Scientist: The target is a bacterial P27 family phage terminase small subunit, or possibly one domain of it.
Target sequence: MAQAESSKEVAQIMRSGAYRKIKKSLLEQLARSGNDDPHFSDMVEDYMKMYVTKELCSRDIEQRGVNVTSIGSKGQTVVHKNDSVDMMLKTNAQMLKLLDALGVKPDAVVEDDEELL
Starting binder, 92 residues: FLLEATYDTFKAFIKQNKAMIKILKKQLKRAKKALKKEKKKKKKSKSKKKVKELKEKISVLEAQISSIRETLKEFKQNIQLIKEFEERRAAS

Backbone model:
């Protein structure tokens, strides 16, 4: 995972439409709320790095599953949790903290919130 | 919308792993049945090697199911974190 193929996957994710759409949405929400402090731009970059990490973990889980089997020291089958599960879930929790700190709403469609009123 | 893909991903992993538990439970039931059948054989015809292999297979299956159940619990907890975030931001 942390090899030359991982570097290519990172580049692919960063070029994806989903990555660009998320980053654009965050930056637009900050602009609308007038938050132009340089620290917010750094936090968006951190968030996007965590997005890439979470995507890599998700892909690894799809490929290897939530459990992996390995061979123990004496040739026995050992079942253990895929480390990418823990990484993905911890990264998600940290990303939620960043969204809170940025003041970003999950689906801030403000033009007409009649279904909320 | 920012979190919808994550929410869908976690739900998909839960669904996949519930299906895996069903498969593993069927395999576990078959292995336990085979072990019971082998243990009922007369001592002369009973294979100690086969009993040992079945017990090991059962142990592995039980560990797999237990590990998946623990992982499902973690996914559900993290879905709750997403829901709590959405409630906080919707209220502000």
């Amino acid at each position: 995972m942390a090899q030359a193929e991982s570097s290519k996957e990172v580049a692919q994710i960063m070029r994806s439409g989903a990555y660009r759409k998320i980053k654009k949405s965050l930056l637009e929400q900050l602009a609308r709320s007038g938050n132009d402090d340089p620290h917010f731009s750094d936090m968006v970059e951190d968030y996007m790095k965590m997005y890439v990490t979470k995507e890599l973990c998700s892909r690894d889980i799809e490929q290897r599953g939530v459990n992996v089997t390995s061979i123990g020291s004496k040739g026995q089958t050992v079942v253990h949790k895929n480390d990418s599960v823990d990484m993905m879930l911890k990264t998600n929790a940290q990303m939620l903290k960043l969204l809170d700190a940025l003041g970003v709403k999950p689906d801030a469609v403000v033009e007409d919130d009649e279904e909320l009123l | 919308f920012l979190l919808e893909a994550t929410y869908d991903t976690f739900k998909a992993f839960i669904k996949q792993n519930k299906a895996m538990i069903k498969i593993l439970k069927k395999q576990l039931k078959r292995a336990k049945k085979a072990l019971k059948k082998e243990k009922k054989k007369k001592k002369k015809s009973k294979s100690k090697k086969k009993v040992k292999e079945l017990k090991e297979k059962i142990s592995v299956l039980e560990a797999q199911i237990s590990s998946i159940r623990e992982t499902l619990k973690e996914f559900k907890q993290n879905i709750q974190l997403i829901k709590e975030f959405e409630e906080r931001r919707a209220a502000s």
What is the site like?

Colleague: It spans helices, strands and loops. Hydrophobic target residues such as Val66, Met88, Leu89, Leu96 and Leu99 lie among charged ones such as Lys54, Lys81 and Asp100, and the binder faces them with two helices. All structures and outcomes here come from computation, not from experiment.

Scientist: Taking that binder as the working design, what do the swaps Ile68Asp + Phe75Met + Asn78Ser + Ser92Glu do?

Colleague: The modelled interaction gets much weaker, with no reliable pose. Binder Phe75 normally rests on target Met88 and Leu89, and Asn78 on Leu89. Losing the ring, or putting a charge at position 68 beside target Val66, may disturb this greasy patch.

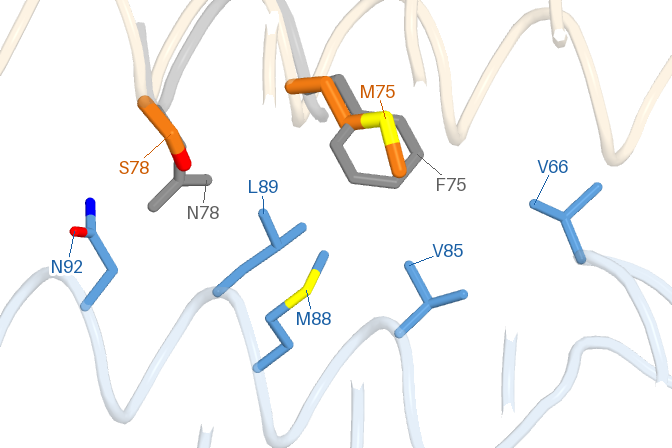
Phe75Met and Asn78Ser near target Met88 and Leu89, with old side chains gray, new ones orange and target residues blue. Only one of the repeated predictions is pictured each time, with dashes for its possible hydrogen bonds; the text counts only contacts that most of the models share.

Scientist: What about Asn17Tyr + Arg88Tyr?

Colleague: That is expected to hurt badly, and the binder's placement becomes uncertain. Its Asn17 lies against target Val66, where tyrosine may be too bulky. Its Arg88 forms a salt bridge with target Asp100, which a neutral ring cannot replace.

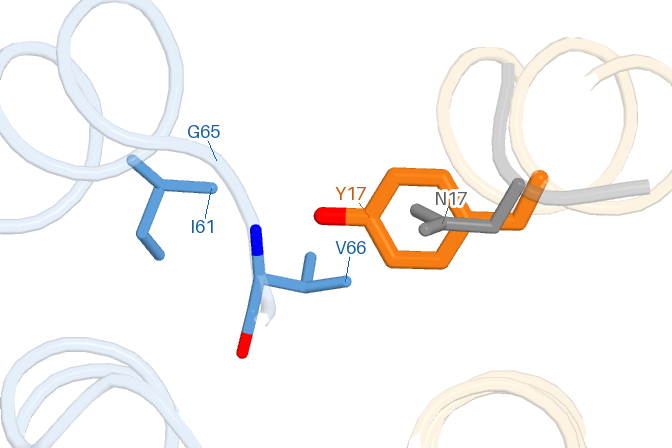
Asn17Tyr on the earlier pose, with target Ile61, Gly65 and Val66.

Scientist: And Leu2Phe + Asn17Tyr?

Colleague: The modelled interaction is again far weaker, without a trustworthy pose. Binder Leu2 nestles against target Ile22 and Leu26, where a rigid ring might fit poorly. Tyr17 is shared with the previous variant, which makes it a suspect, though it is never tested alone.

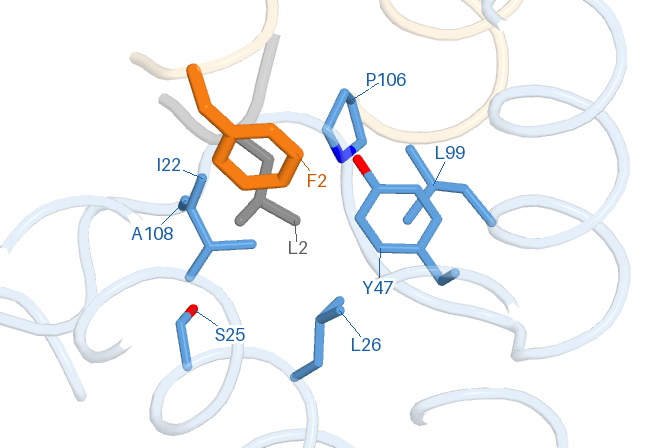
Leu2Phe with target Ile22, Leu26 and Leu99.

Scientist: How does Leu2Val + Phe10Tyr + Glu56Asp + Leu81Met fare?

Colleague: These conservative swaps are expected to hurt greatly, and no clear pose emerges. Binder Phe10 sits on target Met88, Leu89 and Asn92, a mostly nonpolar spot that may not welcome a hydroxyl. Valine also shortens the reach of position 2, while positions 56 and 81 start with only marginal contact.

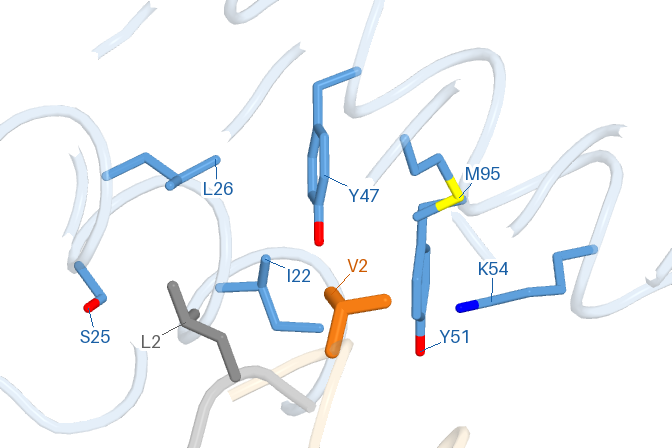
Leu2Val on the earlier pose, with target Ile22, Leu26 and Tyr47.

Scientist: What happens with Glu56Lys + Leu81Arg?

Colleague: The modelled interaction weakens sharply, and the pose is unresolved. Binder Glu56 only grazes target Gln76, and binder Leu81 only grazes Ala93 and Leu96. Such light contacts don't explain so large a loss.

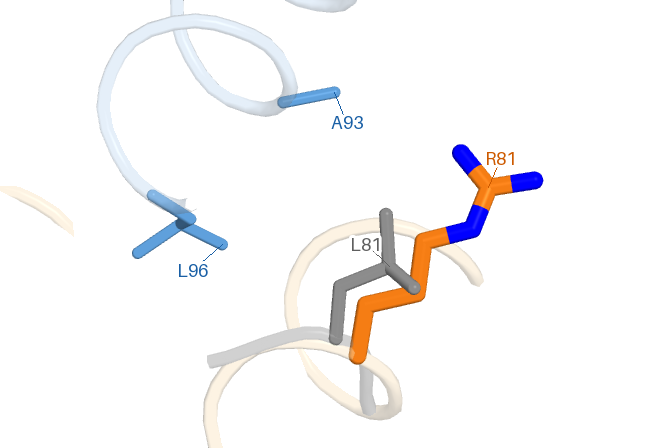
Leu81Arg on the earlier pose, with target Ala93 and Leu96.

Scientist: And Phe10Trp + Phe85Tyr?

Colleague: Expect it to hurt a great deal, with no dependable pose. Binder Phe10 covers the target's Met88 patch, while Phe85 lies on target Leu96, Leu99, Asp100 and Pro106. Both positions stay aromatic, so ring size or the placement of a polar group may matter.

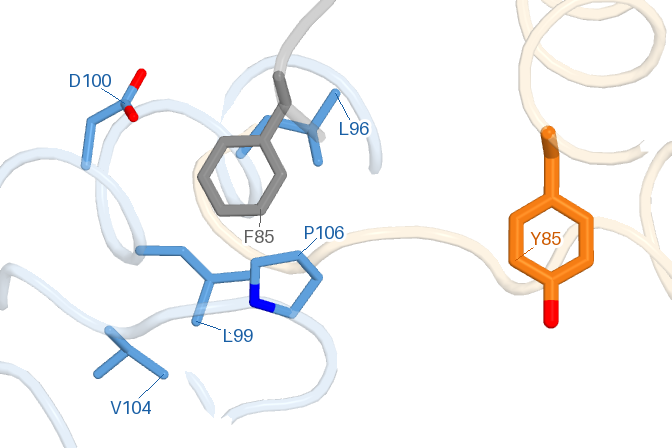
Phe85Tyr on the earlier pose, with target Leu96, Leu99, Asp100 and Pro106.

Scientist: What does Leu2Asn + Thr9Ser + Phe10His + Arg88Ile do?

Colleague: The modelled interaction gets weaker, and the binder sits differently. Its position 2 lets go of the target, His10 leaves the Met88 patch for target Val66, and Ser9 brushes Val66 instead of Ser58. Ile88 loses the salt bridge to target Asp100. Making hydrophobic anchors polar plausibly contributes to the move.

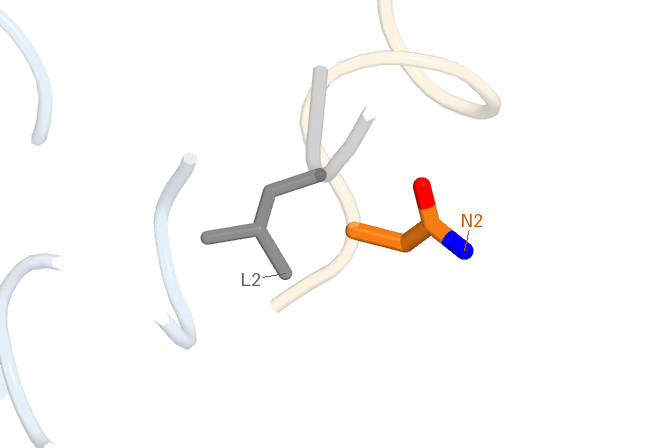
Leu2Asn with the old binder laid onto the new pose, and no target residue near enough to draw.

Scientist: How about Asn78His + Leu81Lys + Phe85Met + Arg89Leu?

Colleague: That is expected to hurt severely, leaving the pose in doubt. Binder Arg89 hydrogen-bonds to the backbone of target Gly103 and Val104, which leucine's side chain cannot do. The ring facing target Leu96 and Leu99 goes too, so the hold on this end of the site probably suffers.

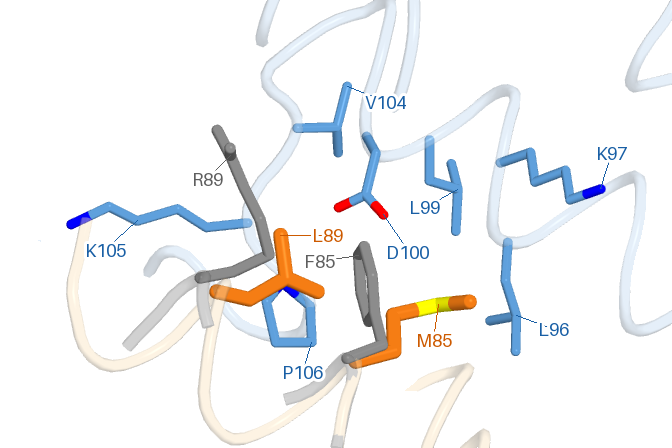
Phe85Met and Arg89Leu on the earlier pose, with target Leu96, Leu99, Val104 and Pro106.

Scientist: And Leu3Tyr + Phe75Met?

Colleague: The modelled interaction gets much weaker, with no convincing placement. Binder Leu3 meets target Leu96, and tyrosine could crowd that pairing. Met75 may also cover target Met88 and Leu89 less well than a flat ring.

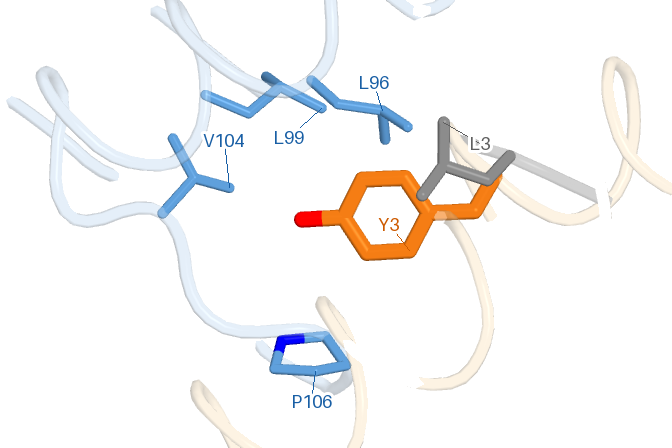
Leu3Tyr with target Leu96, Leu99, Val104 and Pro106.

Scientist: What comes of Leu2Phe + Phe75Asn?

Colleague: A far weaker modelled interaction, and no settled pose. Asparagine is small and polar, seemingly a poor partner for target Met88 and Leu89. But Phe2 also appears in an earlier weakened variant, so either swap could be responsible.

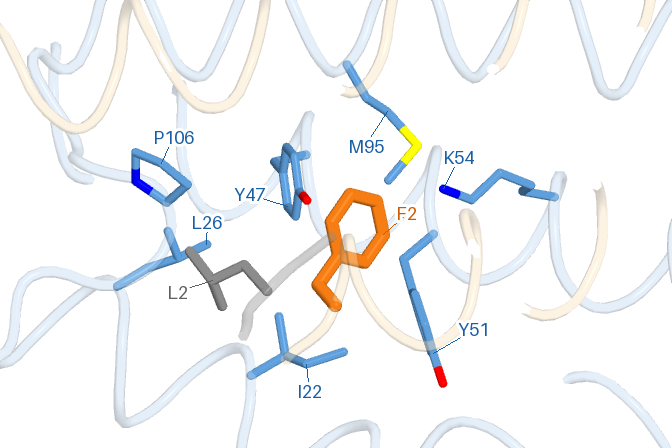
Leu2Phe on the earlier pose, with target Ile22, Leu26 and Tyr47.

Scientist: And Leu2Phe + Leu3Glu + Glu74Trp + Ile82Lys?

Colleague: This set is expected to hurt heavily, and its pose is unreliable. Binder Glu74 lies near the like-charged target Asp86, but it also forms a salt bridge with target Lys81, which tryptophan cannot keep. Glu3 and Lys82 put charges where hydrophobic residues face target Leu96, probably a further cost.

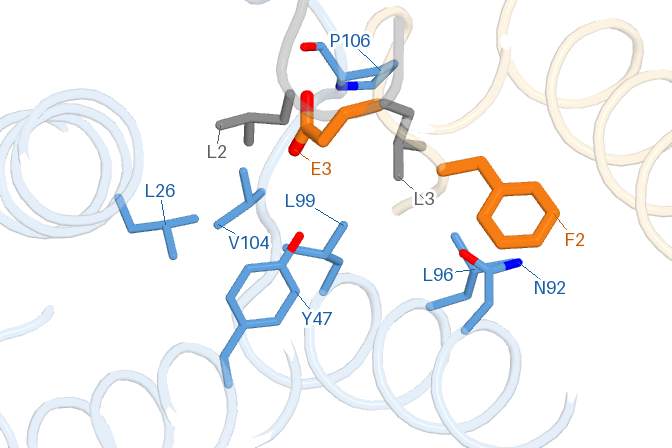
Leu2Phe and Leu3Glu on the earlier pose, with target Leu26, Leu96 and Leu99.

Scientist: What about Thr6Ile + Arg88Tyr?

Colleague: The modelled interaction becomes much weaker, and the binder has no well-defined position. Its Thr6 hydrogen-bonds to target Lys54, and isoleucine lacks the hydroxyl for that. Tyr88 again gives up the charge that pairs with target Asp100.

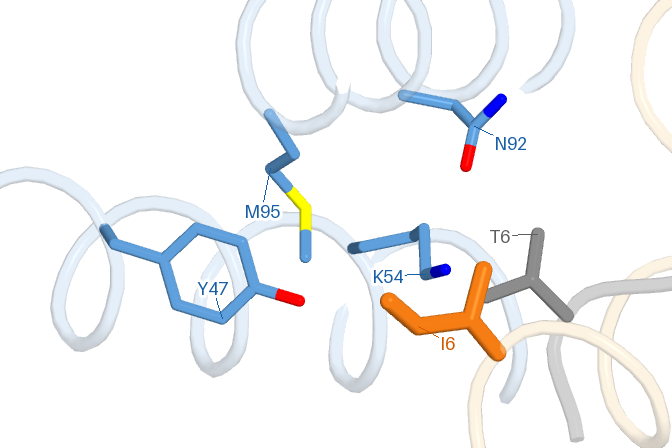
Thr6Ile with target Tyr47, Lys54, Asn92 and Met95.

Scientist: How does Phe1Ser + Ala5His + Ala63Thr + Phe85Trp do?

Colleague: The modelled interaction gets stronger, and this becomes the working design. Neither alanine makes steady contact, whereas His5 hydrogen-bonds to target Glu55 and Thr63 rests on target Val79. Trp85 keeps target Leu96, Leu99 and Pro106, reaches Val104 and hydrogen-bonds to Asp100, as its ring NH allows. Together these gains apparently outweigh losing Phe1's contact with target Lys21 and its backbone bonds to Pro106 and Asp107.

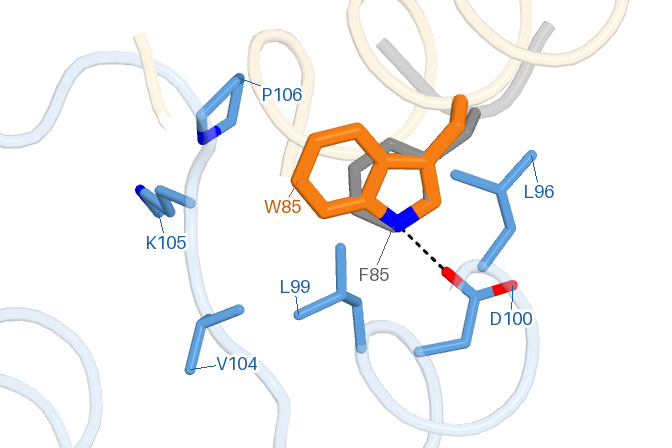
Phe85Trp with target Leu96, Leu99, Asp100, Val104 and Pro106.

Scientist: From there, what does Ser1His + Phe10Ser do?

Colleague: It is expected to hurt a lot, and the pose shifts. Position 1 makes little contact either way, but Ser10 loses the hold that Phe10 has on target Met88, Leu89 and Asn92. That vacated patch is the likelier cause.

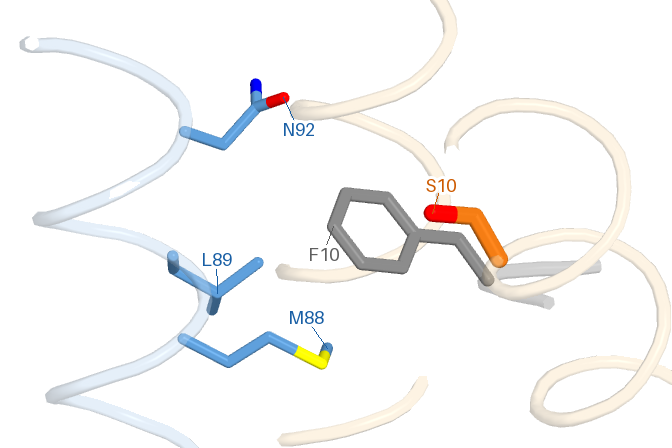
Phe10Ser with target Met88, Leu89 and Asn92.

Scientist: And Leu2Ile + Glu56Asn?

Colleague: This pair is expected to help, and both swaps join the working design. Binder position 2 moves from target Ile22 and Leu26 to Leu99, while position 56 has no lasting contact before or after. Elsewhere, binder His5 gains target Ala18 and Tyr51, and Tyr7 gains Val110. Isoleucine's different branching may let the start of the chain settle better.

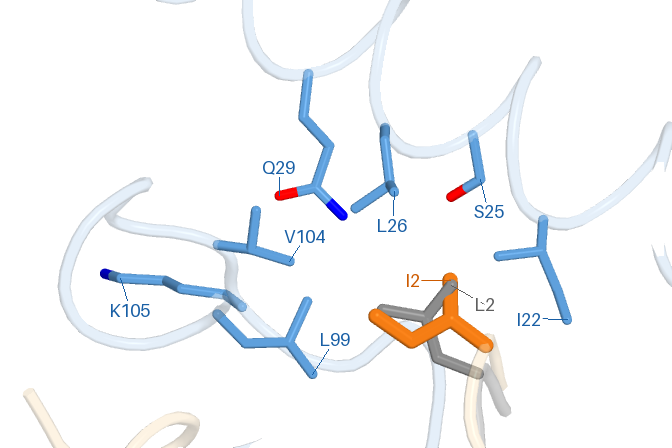
Leu2Ile with target Ile22, Leu26 and Leu99.

Scientist: What happens with Leu3Phe + Thr63Leu + Asn78Arg + Glu86Arg?

Colleague: The modelled interaction gets far weaker, with no credible pose. Binder Glu86 lies along target Pro106, Val109 and Val110 and hydrogen-bonds to Val110's backbone, which a charge reversal could upset. The other swaps add bulk against target Leu96, Leu99, Val79 and Leu89, perhaps too much.

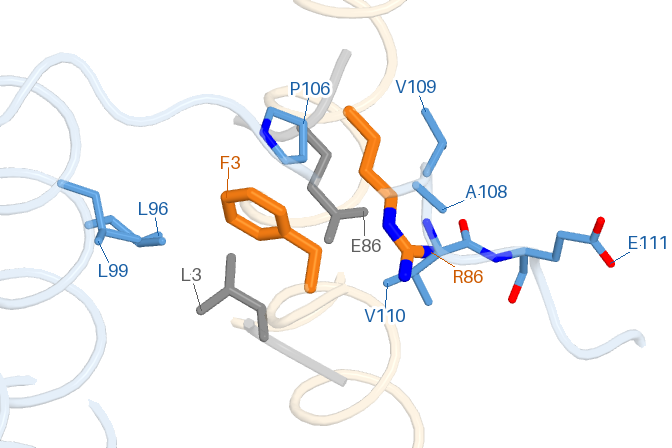
Glu86Arg and Leu3Phe on the earlier pose, with target Leu96, Leu99, Pro106 and Val110.

Scientist: And Val60Asn + Thr71Ile?

Colleague: The modelled interaction is essentially unchanged, so the working design stays. Asn60 loosens contact with target Thr77, while Ile71 keeps target Val66 and trades Val85 for Lys81. Binder Lys15 loses a salt bridge to target Glu115, and Thr63 and Phe75 lose packing. The contacts don't show why this costs so little.

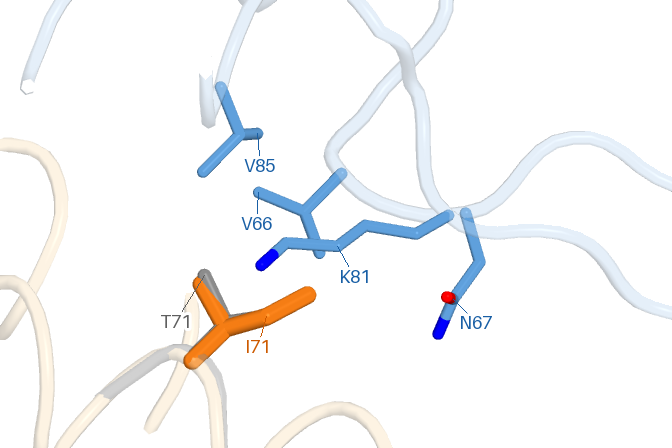
Thr71Ile with target Val66, Asn67, Lys81 and Val85.

Scientist: What about Phe13Leu + Asn78Ala?

Colleague: The modelled interaction gets stronger, and the working design takes both swaps. Leu13 keeps target Ile61 and Met88 but drops Ser58 and Glu62, and Ala78 only skims target Leu89 and Asn92. Binder Gln64 gains packing on target Asn67, while Lys11 loses target Asp113 and Leu116. Smaller side chains may seat the helices better, though the contacts alone don't explain the gain.

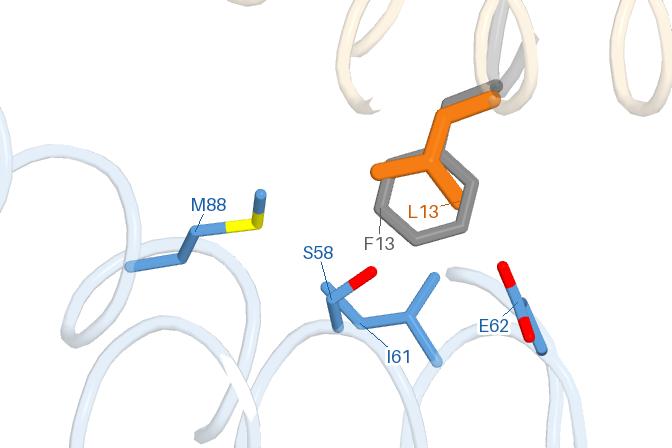
Phe13Leu with target Ser58, Ile61, Glu62 and Met88.

Scientist: And Tyr7Arg + Gln64Met?

Colleague: That is expected to hurt substantially, and the binder adopts another pose. Its position 7 has no steady contact in either form. Gln64 rests on target Asn67 and Val79, with a backbone hydrogen bond to Asn67, whereas Met64 ends up among target Ile22, Leu26, Tyr47 and Leu99. A greasy side chain here may favor a competing placement.

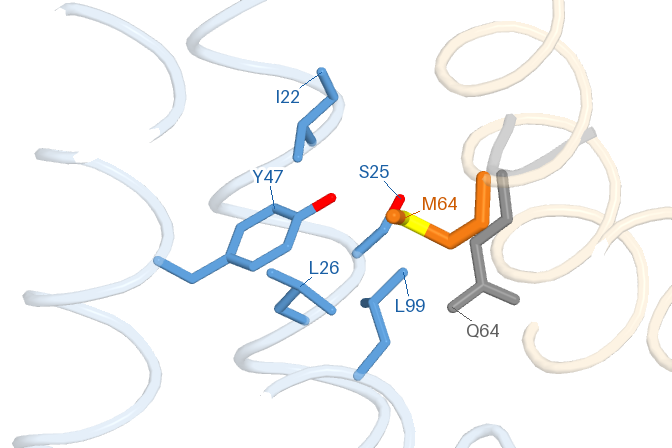
Gln64Met with the old binder laid onto the new pose, near target Ile22, Leu26, Tyr47 and Leu99.

Scientist: Which design comes out best overall?

Colleague: The working design, carrying Phe1Ser + Leu2Ile + Ala5His + Phe13Leu + Glu56Asn + Ala63Thr + Asn78Ala + Phe85Trp. Its modelled interaction is much stronger than the starting binder's, and its interface is confidently predicted.
Final sequence: SILEHTYDTFKALIKQNKAMIKILKKQLKRAKKALKKEKKKKKKSKSKKKVKELKNKISVLETQISSIRETLKEFKQAIQLIKEWEERRAAS

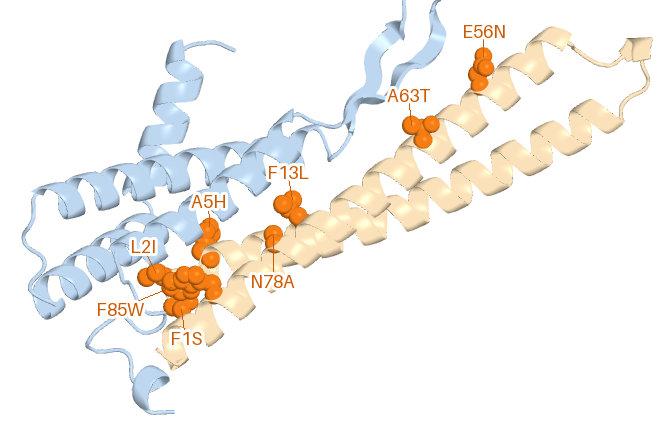
The whole final complex, with the target pale blue, the binder pale orange and side chains that differ from the start as orange spheres.

Scientist: So what does this target want from a binder?

Colleague: The predictions favor well-fitted hydrophobic side chains, although the swaps come in groups and individual roles remain inferences. Binder Phe10 covers target Met88 and Leu89, Leu13 meets Ile61 and Met88, and Phe75 now rests on Val66 and Val85. Binder Ile2 and Leu3 supply aliphatic contact with target Leu99, while Trp85 offers both a broad ring for Leu96 and Leu99 and a hydrogen-bond donor for Asp100.

Around these, they favor matched polar groups: binder His5 for target Glu55, Thr6 for Lys54, Gln64 for Asn67, Glu74 for Lys81, and Arg89 for the backbone of Gly103 and Val104. Compact Thr63 suits target Val79, and alanine suffices at binder position 78.

On the binder, the predictions argue against replacing Phe10 or Phe75, putting rings at positions 2, 3 or 17, adding charge near target Leu96, or trading those polar partners for greasy side chains.